# Reading a Nanobody Interface on an AlpA Family Regulator

An aspartate in the target's C-terminal tail is the most distinctive residue of this site: a negative charge beside a greasy patch of leucines and isoleucines. The target is an AlpA family transcriptional regulator from Vibrio, and the binder is a nanobody. Every structure and every ranking here is a computed prediction; nothing has been measured.

Target sequence: MFTKHQISEILSISEGTIAKLPNFPEKIDSPYLSNLVLYKKDDVFTWLCNVINTREGCKHYQGEIEKERVIRLSELTGILNVSKSHIYAQIEKSNLPRPIKLGKRASGWLLSEINDTLLQSGLDEIA

Starting nanobody: QVQLVESGGGLVQAGGSLRLSCAASGSKYIIGIMGWYRQAPGKQRELVAAITRRGRTKYADSVKGRFTISRDNAKNTVYLQMNSLKPGDTAVYYCNLYRKLFDDEADYWGQGTQVTVSS

Structure prediction before any mutation:
Amino acid sequence: MFTKHQISEILSISEGTIAKLPNFPEKIDSPYLSNLVLYKKDDVFTWLCNVINTREGCKHYQGEIEKERVIRLSELTGILNVSKSHIYAQIEKSNLPRPIKLGKRASGWLLSEINDTLLQSGLDEIA
Amino acid sequence: QVQLVESGGGLVQAGGSLRLSCAASGSKYIIGIMGWYRQAPGKQRELVAAITRRGRTKYADSVKGRFTISRDNAKNTVYLQMNSLKPGDTAVYYCNLYRKLFDDEADYWGQGTQVTVSS
Repeated sequence: MFTKHQISEILSISEGTIAKLPNFPEKIDSPYLSNLVLYKKDDVFTWLCNVINTREGCKHYQGEIEKERVIRLSELTGILNVSKSHIYAQIEKSNLPRPIKLGKRASGWLLSEINDTLLQSGLDEIA
Repeated sequence: QVQLVESGGGLVQAGGSLRLSCAASGSKYIIGIMGWYRQAPGKQRELVAAITRRGRTKYADSVKGRFTISRDNAKNTVYLQMNSLKPGDTAVYYCNLYRKLFDDEADYWGQGTQVTVSS
């Protein structure tokens, strides 16, 4: 089971944004636990895999979904120490995949995709 | 911008030891090869040791067996343990970070720290 906080950490979004995500799994309320909102892990992972698979040029996700984290653009600029415009230029050059779209204002890259990009450049993984 | 700050230099007698540290800041992850170079007066700057993020190392022949480079990625810090120091090790030691990512090359240098080995 995932809490809202755990989902917000995995997806790099606010807890308030979770309710706005298209086709996000139904929450689970327990009448025996004080106002704890939970989500089934398998449902969240299935949803994330579906989001990944709808991206242009990505047919079937075959990675370890439990190890993934979404890295948003501002975090990515800090990780790579490059500008936002440089990142967009690399997407146009096909050196970086287009971001997955979690919702209208929530896009980012998978940790595995950033690690693959680093490895292709002869650099070591970050996680 | 990534910033590199060296510490640990000083005066030591021949046969002694020093440990240099280089802390990198300005990014959550420090991507690339970190290392130490040294430059004595009137000489060219030379590689002493380098280490990748995964821990693969390279050493100059003149320091093999005496110097050990290590890297703590959680602290974004690289260390140079210098043992059995000789007067010929006297130099300014510079921390370096190099990476090539896409078509972007980044080459960062610290301010340098003086190491003086007396006979």

Residues are numbered along each chain as shown. The aspartate is Asp124 of the target. In the starting model, the binder's CDR2 residues Thr52, Arg53 and Arg54 gather around it. CDR1 lays Tyr29 and Ile31 on the nonpolar patch, which includes the target's Ile79, Leu80, Leu118, Leu123 and Ile126. CDR3 reaches along the helices to Gln90 and Asn95. This design is the first template, and each variant is compared with the template of its moment.

## CDR3 over Leu80 and Leu123

Q: Leu101 sits in the binder's CDR3. How does the variant L101T compare with the template?

A: It ranks far worse, so the template stays. Leu101 rests against the target's Leu80 and Leu123, and with Thr101 the model no longer finds a placement it trusts. A likely reason is that threonine is smaller and more polar, so it offers less nonpolar surface to two leucines.

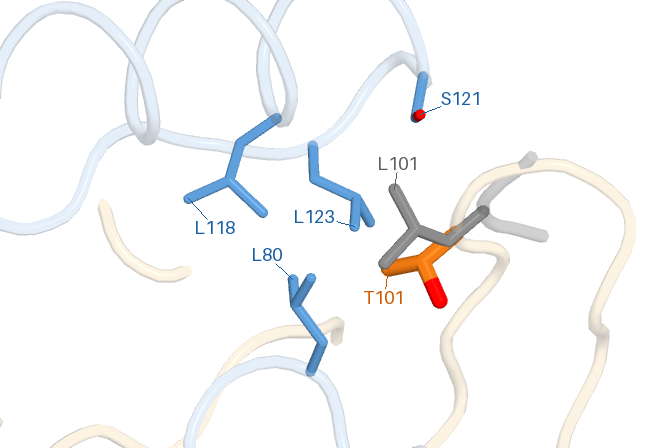
L101T in close-up, with the old side chain gray, the new one orange and the target's Leu80, Leu118, Ser121 and Leu123 blue. The close-ups each come from a single predicted structure, whose polar contacts are dashed; the text follows the consensus of the predictions, so the two can differ.

Q: The next variant joins four swaps across all three loops, Y29D + R53S + L101I + F102V. Where does it rank?

A: Far below the template, which is kept. Tyr29 had touched the target's Ile79 and Ile126, Arg53 had held Asp124 and the backbone of Glu125, Leu101 had covered Leu80 and Leu123, and Phe102 had lain against Gln90, Asn95 and Thr117. The variant has no dependable pose. The loss of an aromatic ring and a positive charge may both contribute, but the four swaps cannot be separated.

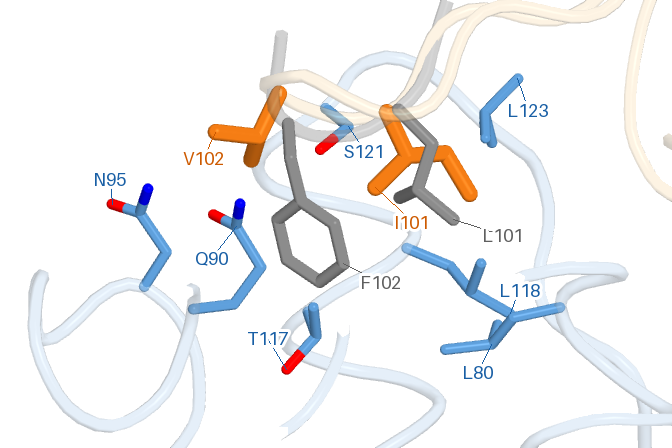
L101I and F102V laid onto the earlier design's pose, near the target's Leu80, Gln90, Asn95 and Leu123.

## CDR3 beside Gln90 and Asn95

Q: Two CDR3 swaps come together in F102L + D104E. Is the pair a better or poorer predicted binder?

A: It is a better one, and it becomes the template. Leu102 keeps the contacts with the target's Gln90, Asn95 and Thr117, and its backbone now hydrogen-bonds to His86 and Gln90. Position 104 has only slight contact with Val82 and His86 before and after. Nearby, the binder's Asp103 gains a hydrogen bond to Gln90, while Leu101 gives up its contact with Leu80. The added hydrogen bonds may explain the gain, though neither swap can claim it alone.

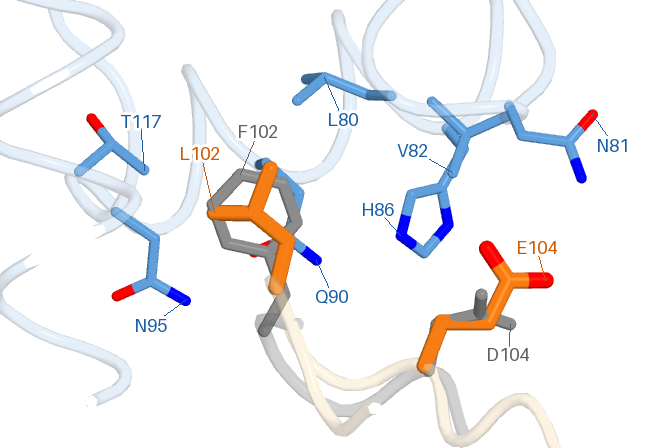
F102L and D104E in close-up, with the target's Leu80, Asn81, Val82, His86, Gln90, Asn95 and Thr117.

Q: On this new template, Y29H + I31D + L102V + E104N changes two CDR1 and two CDR3 residues. How does it fare?

A: It scores far below the template, which does not change. Ile31 had been buried against the target's Ile79, Leu118, Leu123 and Ile126, and no reliable pose survives to show what Asp31 does there. A charged side chain is a poor match for so nonpolar a patch, which is a plausible cost. The other three swaps may matter too.

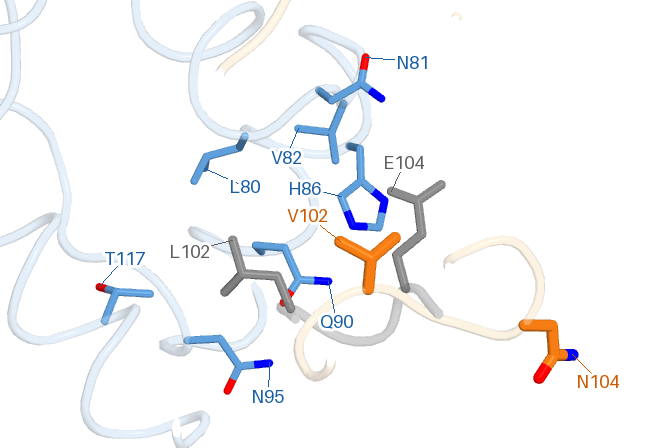
L102V and E104N laid onto the earlier design's pose, near the target's Val82, His86, Gln90 and Asn95.

Q: K58E + L102F pairs a charge reversal in CDR2 with a return to phenylalanine in CDR3. What is the ranking?

A: Worse than the template, so Lys58 and Leu102 remain. Phe102 touches the target's Leu80, Gln90, Asn95 and Thr117, but its backbone hydrogen bonds to His86 and Gln90 are gone. Asp103 also loses its hydrogen bond to Gln90 and its salt bridge with Lys93. Those polar losses may outweigh the larger ring. Residue 58 has no lasting contact with the target in either form, and its share of the result is unknown.

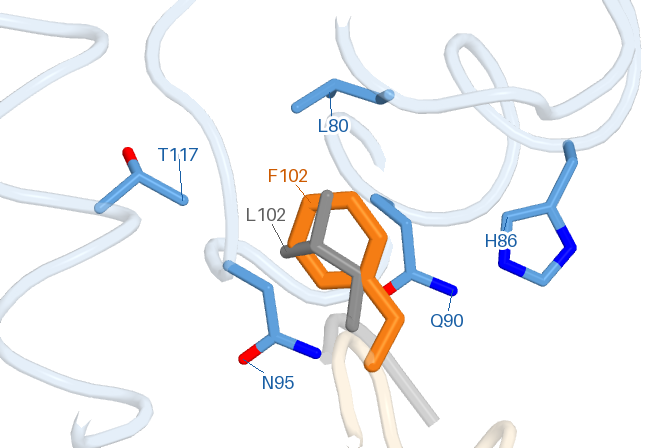
L102F in close-up, with the target's Leu80, His86, Gln90, Asn95 and Thr117.

## CDR1 and its CDR3 neighbors

Q: G32D + R99M swaps one residue in CDR1 and one in CDR3. Does the variant score above or below the template?

A: Below, and the template holds. The Arg99 side chain hydrogen-bonds to the backbone of the target's Leu80 and touches Leu123; Met99 keeps only the second contact. Methionine's side chain cannot replace that hydrogen bond, which may be part of the cost. Asp32 has no lasting contact, and Tyr29 moves from Ile79 and Ile126 to Asn81, so the blame stays shared.

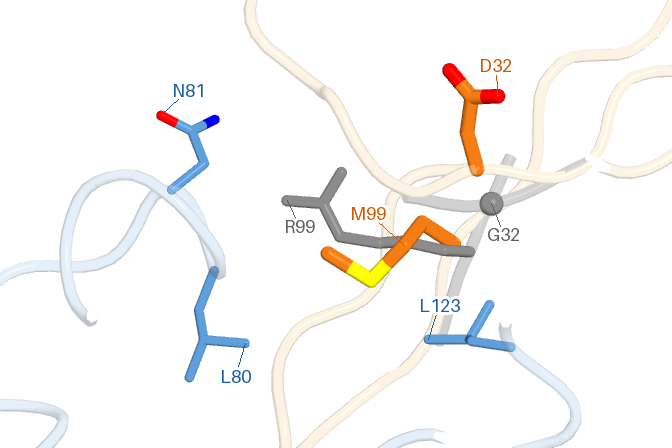
G32D and R99M in close-up, with the target's Leu80, Asn81 and Leu123.

Q: E104Y places an aromatic ring at the edge of CDR3. Does the ranking move?

A: Hardly: the variant is level with the template, and Glu104 is retained. Glu104 only grazes the target's Val82 and His86, whereas Tyr104 settles against Val82. One extra contact at the rim seems to add little, perhaps because the tyrosine gives up a charge as it gains surface.

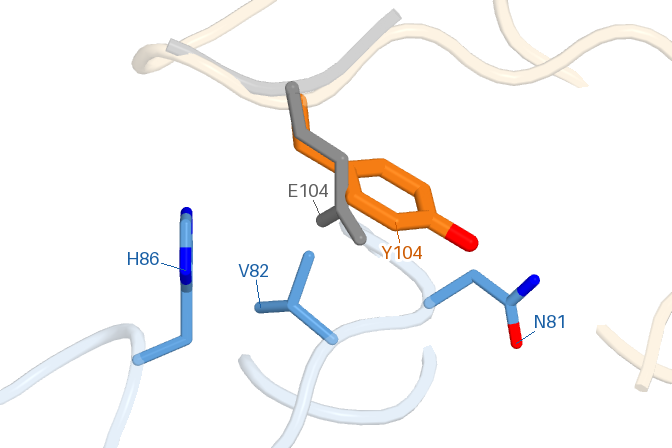
E104Y in close-up, with the target's Asn81, Val82 and His86.

Q: K28T + E104H changes CDR1 and the same CDR3 edge. Where does this variant land?

A: Again about even, and the template carries on. Lys28 lies near the target's Arg69, a pairing of like charges, and Thr28 removes it without making a lasting contact. His104 rests on Val82, much as Tyr104 did. Relieving the repulsion might be expected to help, but the contacts do not show why the total stays flat.

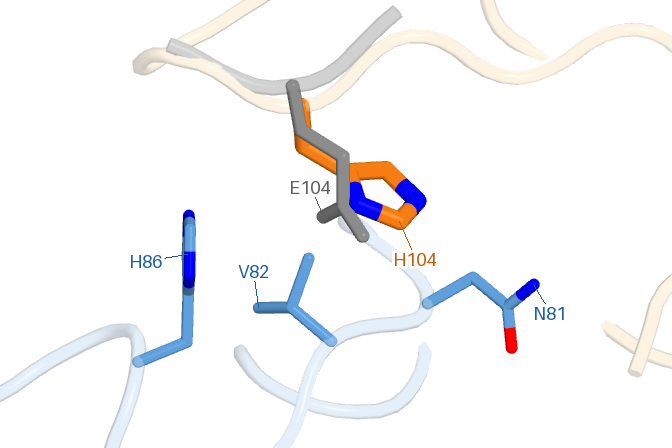
E104H in close-up, with the target's Asn81, Val82 and His86.

Q: I31M is a single swap in CDR1, one nonpolar side chain for another. How does it rank?

A: It is a poorer predicted binder, so Ile31 stays. Ile31 touches the target's Ile79, Leu118, Leu123 and Ile126, while Met31 keeps only Ile126. Thr52 also loses its hydrogen bond to Asp124, although Arg54 gains a salt bridge there. Methionine's longer, more flexible chain probably fits this patch less well than compact isoleucine.

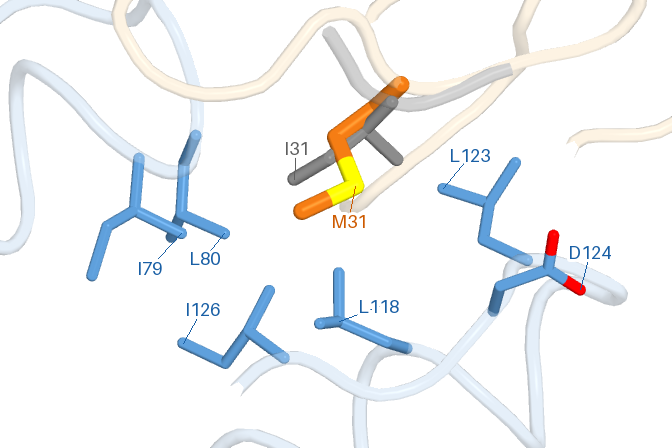
I31M in close-up, with the target's Ile79, Leu80, Leu118, Leu123, Asp124 and Ile126.

## Asn81 and the Asp124 loop

Q: Tyr108 lies late in CDR3, facing the target's Asn81. What does Y108D do?

A: It ranks worse, and Tyr108 is kept. Asp108 still hydrogen-bonds to Asn81, so that contact does not explain the drop. Arg99 loses its touch on Leu123, a modest change. The loss of the aromatic ring, or the new negative charge, may carry the cost.

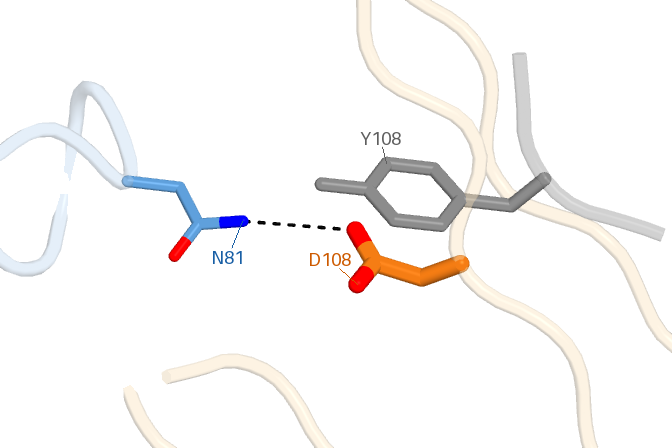
Y108D in close-up, with the target's Asn81.

Q: R53N + R54H replaces both CDR2 arginines. What becomes of the prediction?

A: It falls far below the template, which stands. Both arginines hydrogen-bond to the target's Asp124 through their backbones and lie against it; Arg53 also touches Ile126, and Arg54 forms a salt bridge with Glu125. The variant has no pose worth trusting. Weakening the positive charge beside two acidic residues is a likely reason, but the swaps are not tested apart.

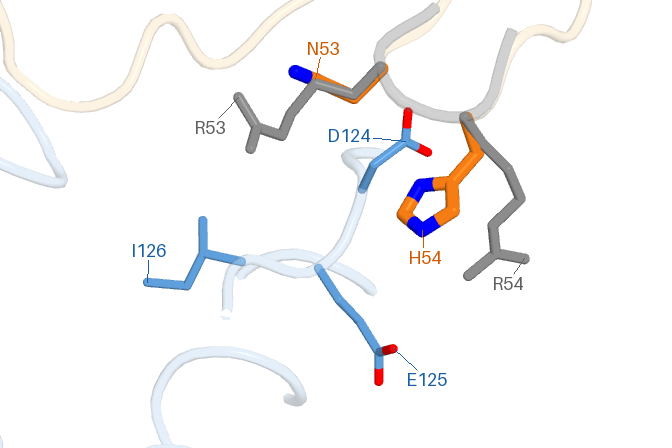
R53N and R54H in close-up, with the target's Asp124, Glu125 and Ile126.

## CDR3 from residue 99 to 108

Q: R99Y + A106F + D107N + Y108F rewrites much of CDR3. Is it a better or poorer predicted binder?

A: Better, and it is the new template. Tyr99 keeps both the hydrogen bond to the backbone of the target's Leu80 and the contact with Leu123. Phe106 reaches Asn81 and Val82, where Ala106 had no lasting contact. Phe108 trades a hydrogen bond to Asn81 for contact with it, and Asn107 stays clear of the target. The added aromatic surface may drive the gain, but the credit belongs to the group.

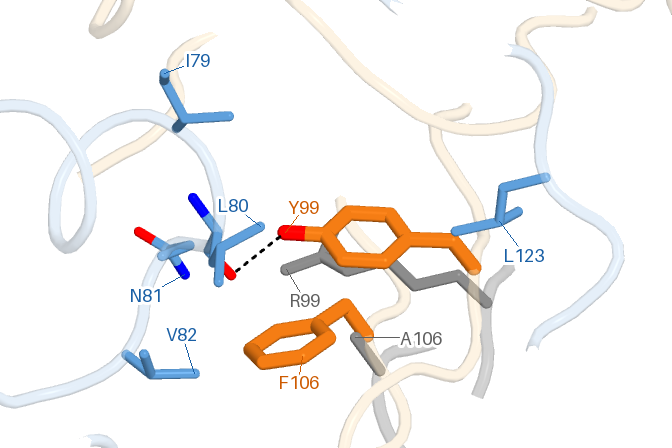
R99Y and A106F in close-up, with the target's Ile79, Leu80, Asn81, Val82 and Leu123.

Q: From this template, R53D + L102S + D103Y + F106S changes CDR2 and three CDR3 residues. How does it score?

A: Far below, with no credible pose, so nothing is carried forward. Arg53 had bound Asp124 and the backbone of Glu125, Leu102 had covered Gln90, Asn95, Leu96 and Thr117, Asp103 had paired with Lys93, and Phe106 had met Asn81 and Val82. Asp53 would put a negative charge beside the target's own aspartate, a probable penalty among several.

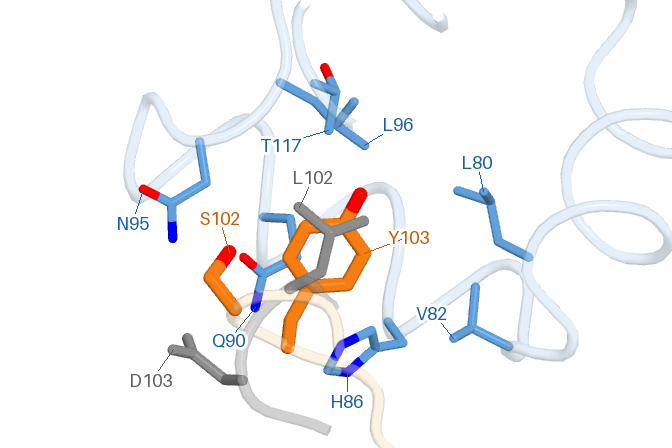
L102S and D103Y laid onto the earlier design's pose, near the target's His86, Gln90, Asn95, Leu96 and Thr117.

Q: K58E now appears alone in CDR2. What does it do to the ranking?

A: Next to nothing; the variant matches the template, and Lys58 remains. Neither side chain holds a contact with the target, which probably explains the neutral result. Small shifts appear elsewhere: Ser27 gains a hydrogen bond to the backbone of Gly78, while Tyr29 loses one to Arg69.

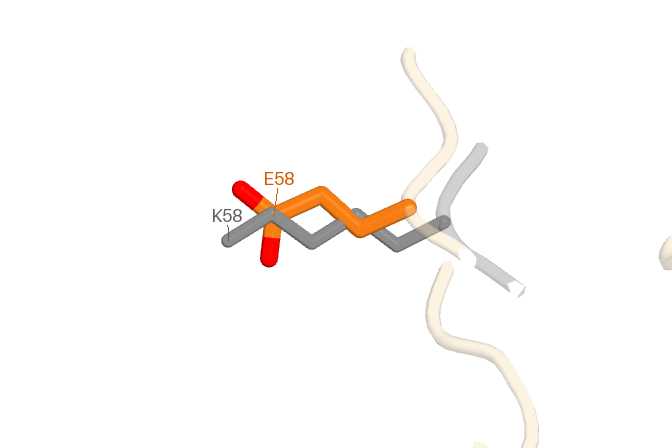
K58E in close-up, with no target residue near enough to be drawn.

Q: L102F also returns as a single swap, on the template with the rewritten CDR3. Where does it rank?

A: Above the template, which it replaces. Phe102 gives up Leu102's backbone hydrogen bonds to the target's His86 and Gln90 but touches Leu80, His86, Gln90, Asn95 and Thr117. Tyr99 gains a hydrogen bond to Asn81, while Leu101 narrows its contacts to Leu80. The larger aromatic surface plausibly pays here, although phenylalanine ranked worse earlier, alongside K58E and in a different CDR3.

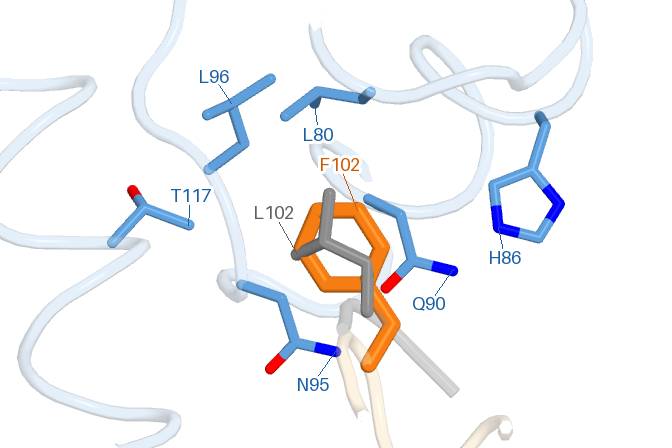
L102F in close-up, with the target's Leu80, His86, Gln90, Asn95, Leu96 and Thr117.

## Across the three loops

Q: S27A + Y29A + R54S + Y99E touches every loop. How does the variant compare?

A: It ranks far worse, and the template is unchanged. Tyr29 had covered the target's Ile79 and Ile126, Arg54 had held Asp124, and Tyr99 had bonded to Leu80's backbone and Asn81; Ser27 had made only light contact. No firm pose remains. Trimming so much contact surface at once is a reasonable explanation, with no single swap to blame.

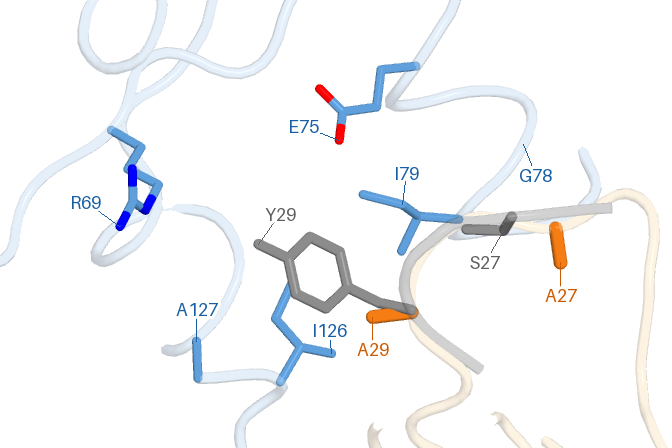
S27A and Y29A laid onto the earlier design's pose, near the target's Arg69, Glu75, Gly78, Ile79 and Ile126.

Q: I31D + R54Y + L101R + F106L again spans the three loops. What is the outcome?

A: Another far poorer predicted binder, so the template is kept. Ile31 had rested on the target's Leu80 and Leu118, Leu101 on Leu80, Phe106 on Val82, and Arg54 on Asp124. The pose cannot be relied on. Charges at 31 and 101 would face a nonpolar patch, a likely burden, though the four swaps remain entangled.

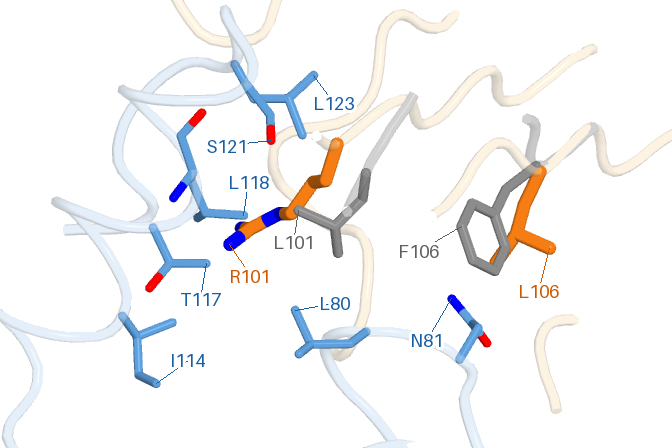
L101R and F106L laid onto the earlier design's pose, near the target's Leu80, Asn81, Val82's neighbor Ile114, Leu118 and Leu123.

The best design is therefore the template set by the lone L102F. It ranks far better than the start, with a confident predicted interface, and differs by R99Y, D104E, A106F, D107N and Y108F.

Final nanobody: QVQLVESGGGLVQAGGSLRLSCAASGSKYIIGIMGWYRQAPGKQRELVAAITRRGRTKYADSVKGRFTISRDNAKNTVYLQMNSLKPGDTAVYYCNLYYKLFDEEFNFWGQGTQVTVSS

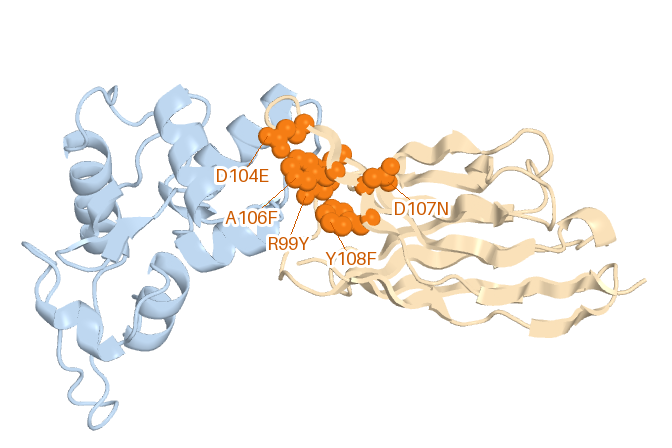
The whole final complex, with the target pale blue, the binder pale orange and the side chains that differ from the start shown as orange spheres.

## What this target wants from a binder

The predictions favor a nonpolar core flanked by positive charge. Position 101 wants leucine: threonine alone is costly, and isoleucine and arginine appear only in failing groups. Position 31 wants compact isoleucine, since methionine alone ranks worse and aspartate sits in two variants that fall far. Tyr29 is worth keeping for the target's Ile79 and Ile126, though its replacements are never tested alone.

Around Asp124, the predictions favor arginine at 53 and 54. Every variant that removes either one drops far, always with other swaps. Thr52, never changed, adds a hydrogen bond to Asp124.

In CDR3, position 99 suits a side chain that can both hydrogen-bond to Leu80's backbone and touch Leu123, as arginine and tyrosine do. Position 102 wants a large nonpolar side chain; whether leucine or phenylalanine is better depends on the surrounding loop, while valine and serine occur only in poor combinations. Aromatic residues at 106 and 108 belong to a successful group, and aspartate at 108 is best avoided.

Positions 58 and 104 are more forgiving, so they are places to adjust other properties. The main things to avoid are charge against the leucine patch, negative charge near Asp124, and many simultaneous changes to residues that already hold the interface.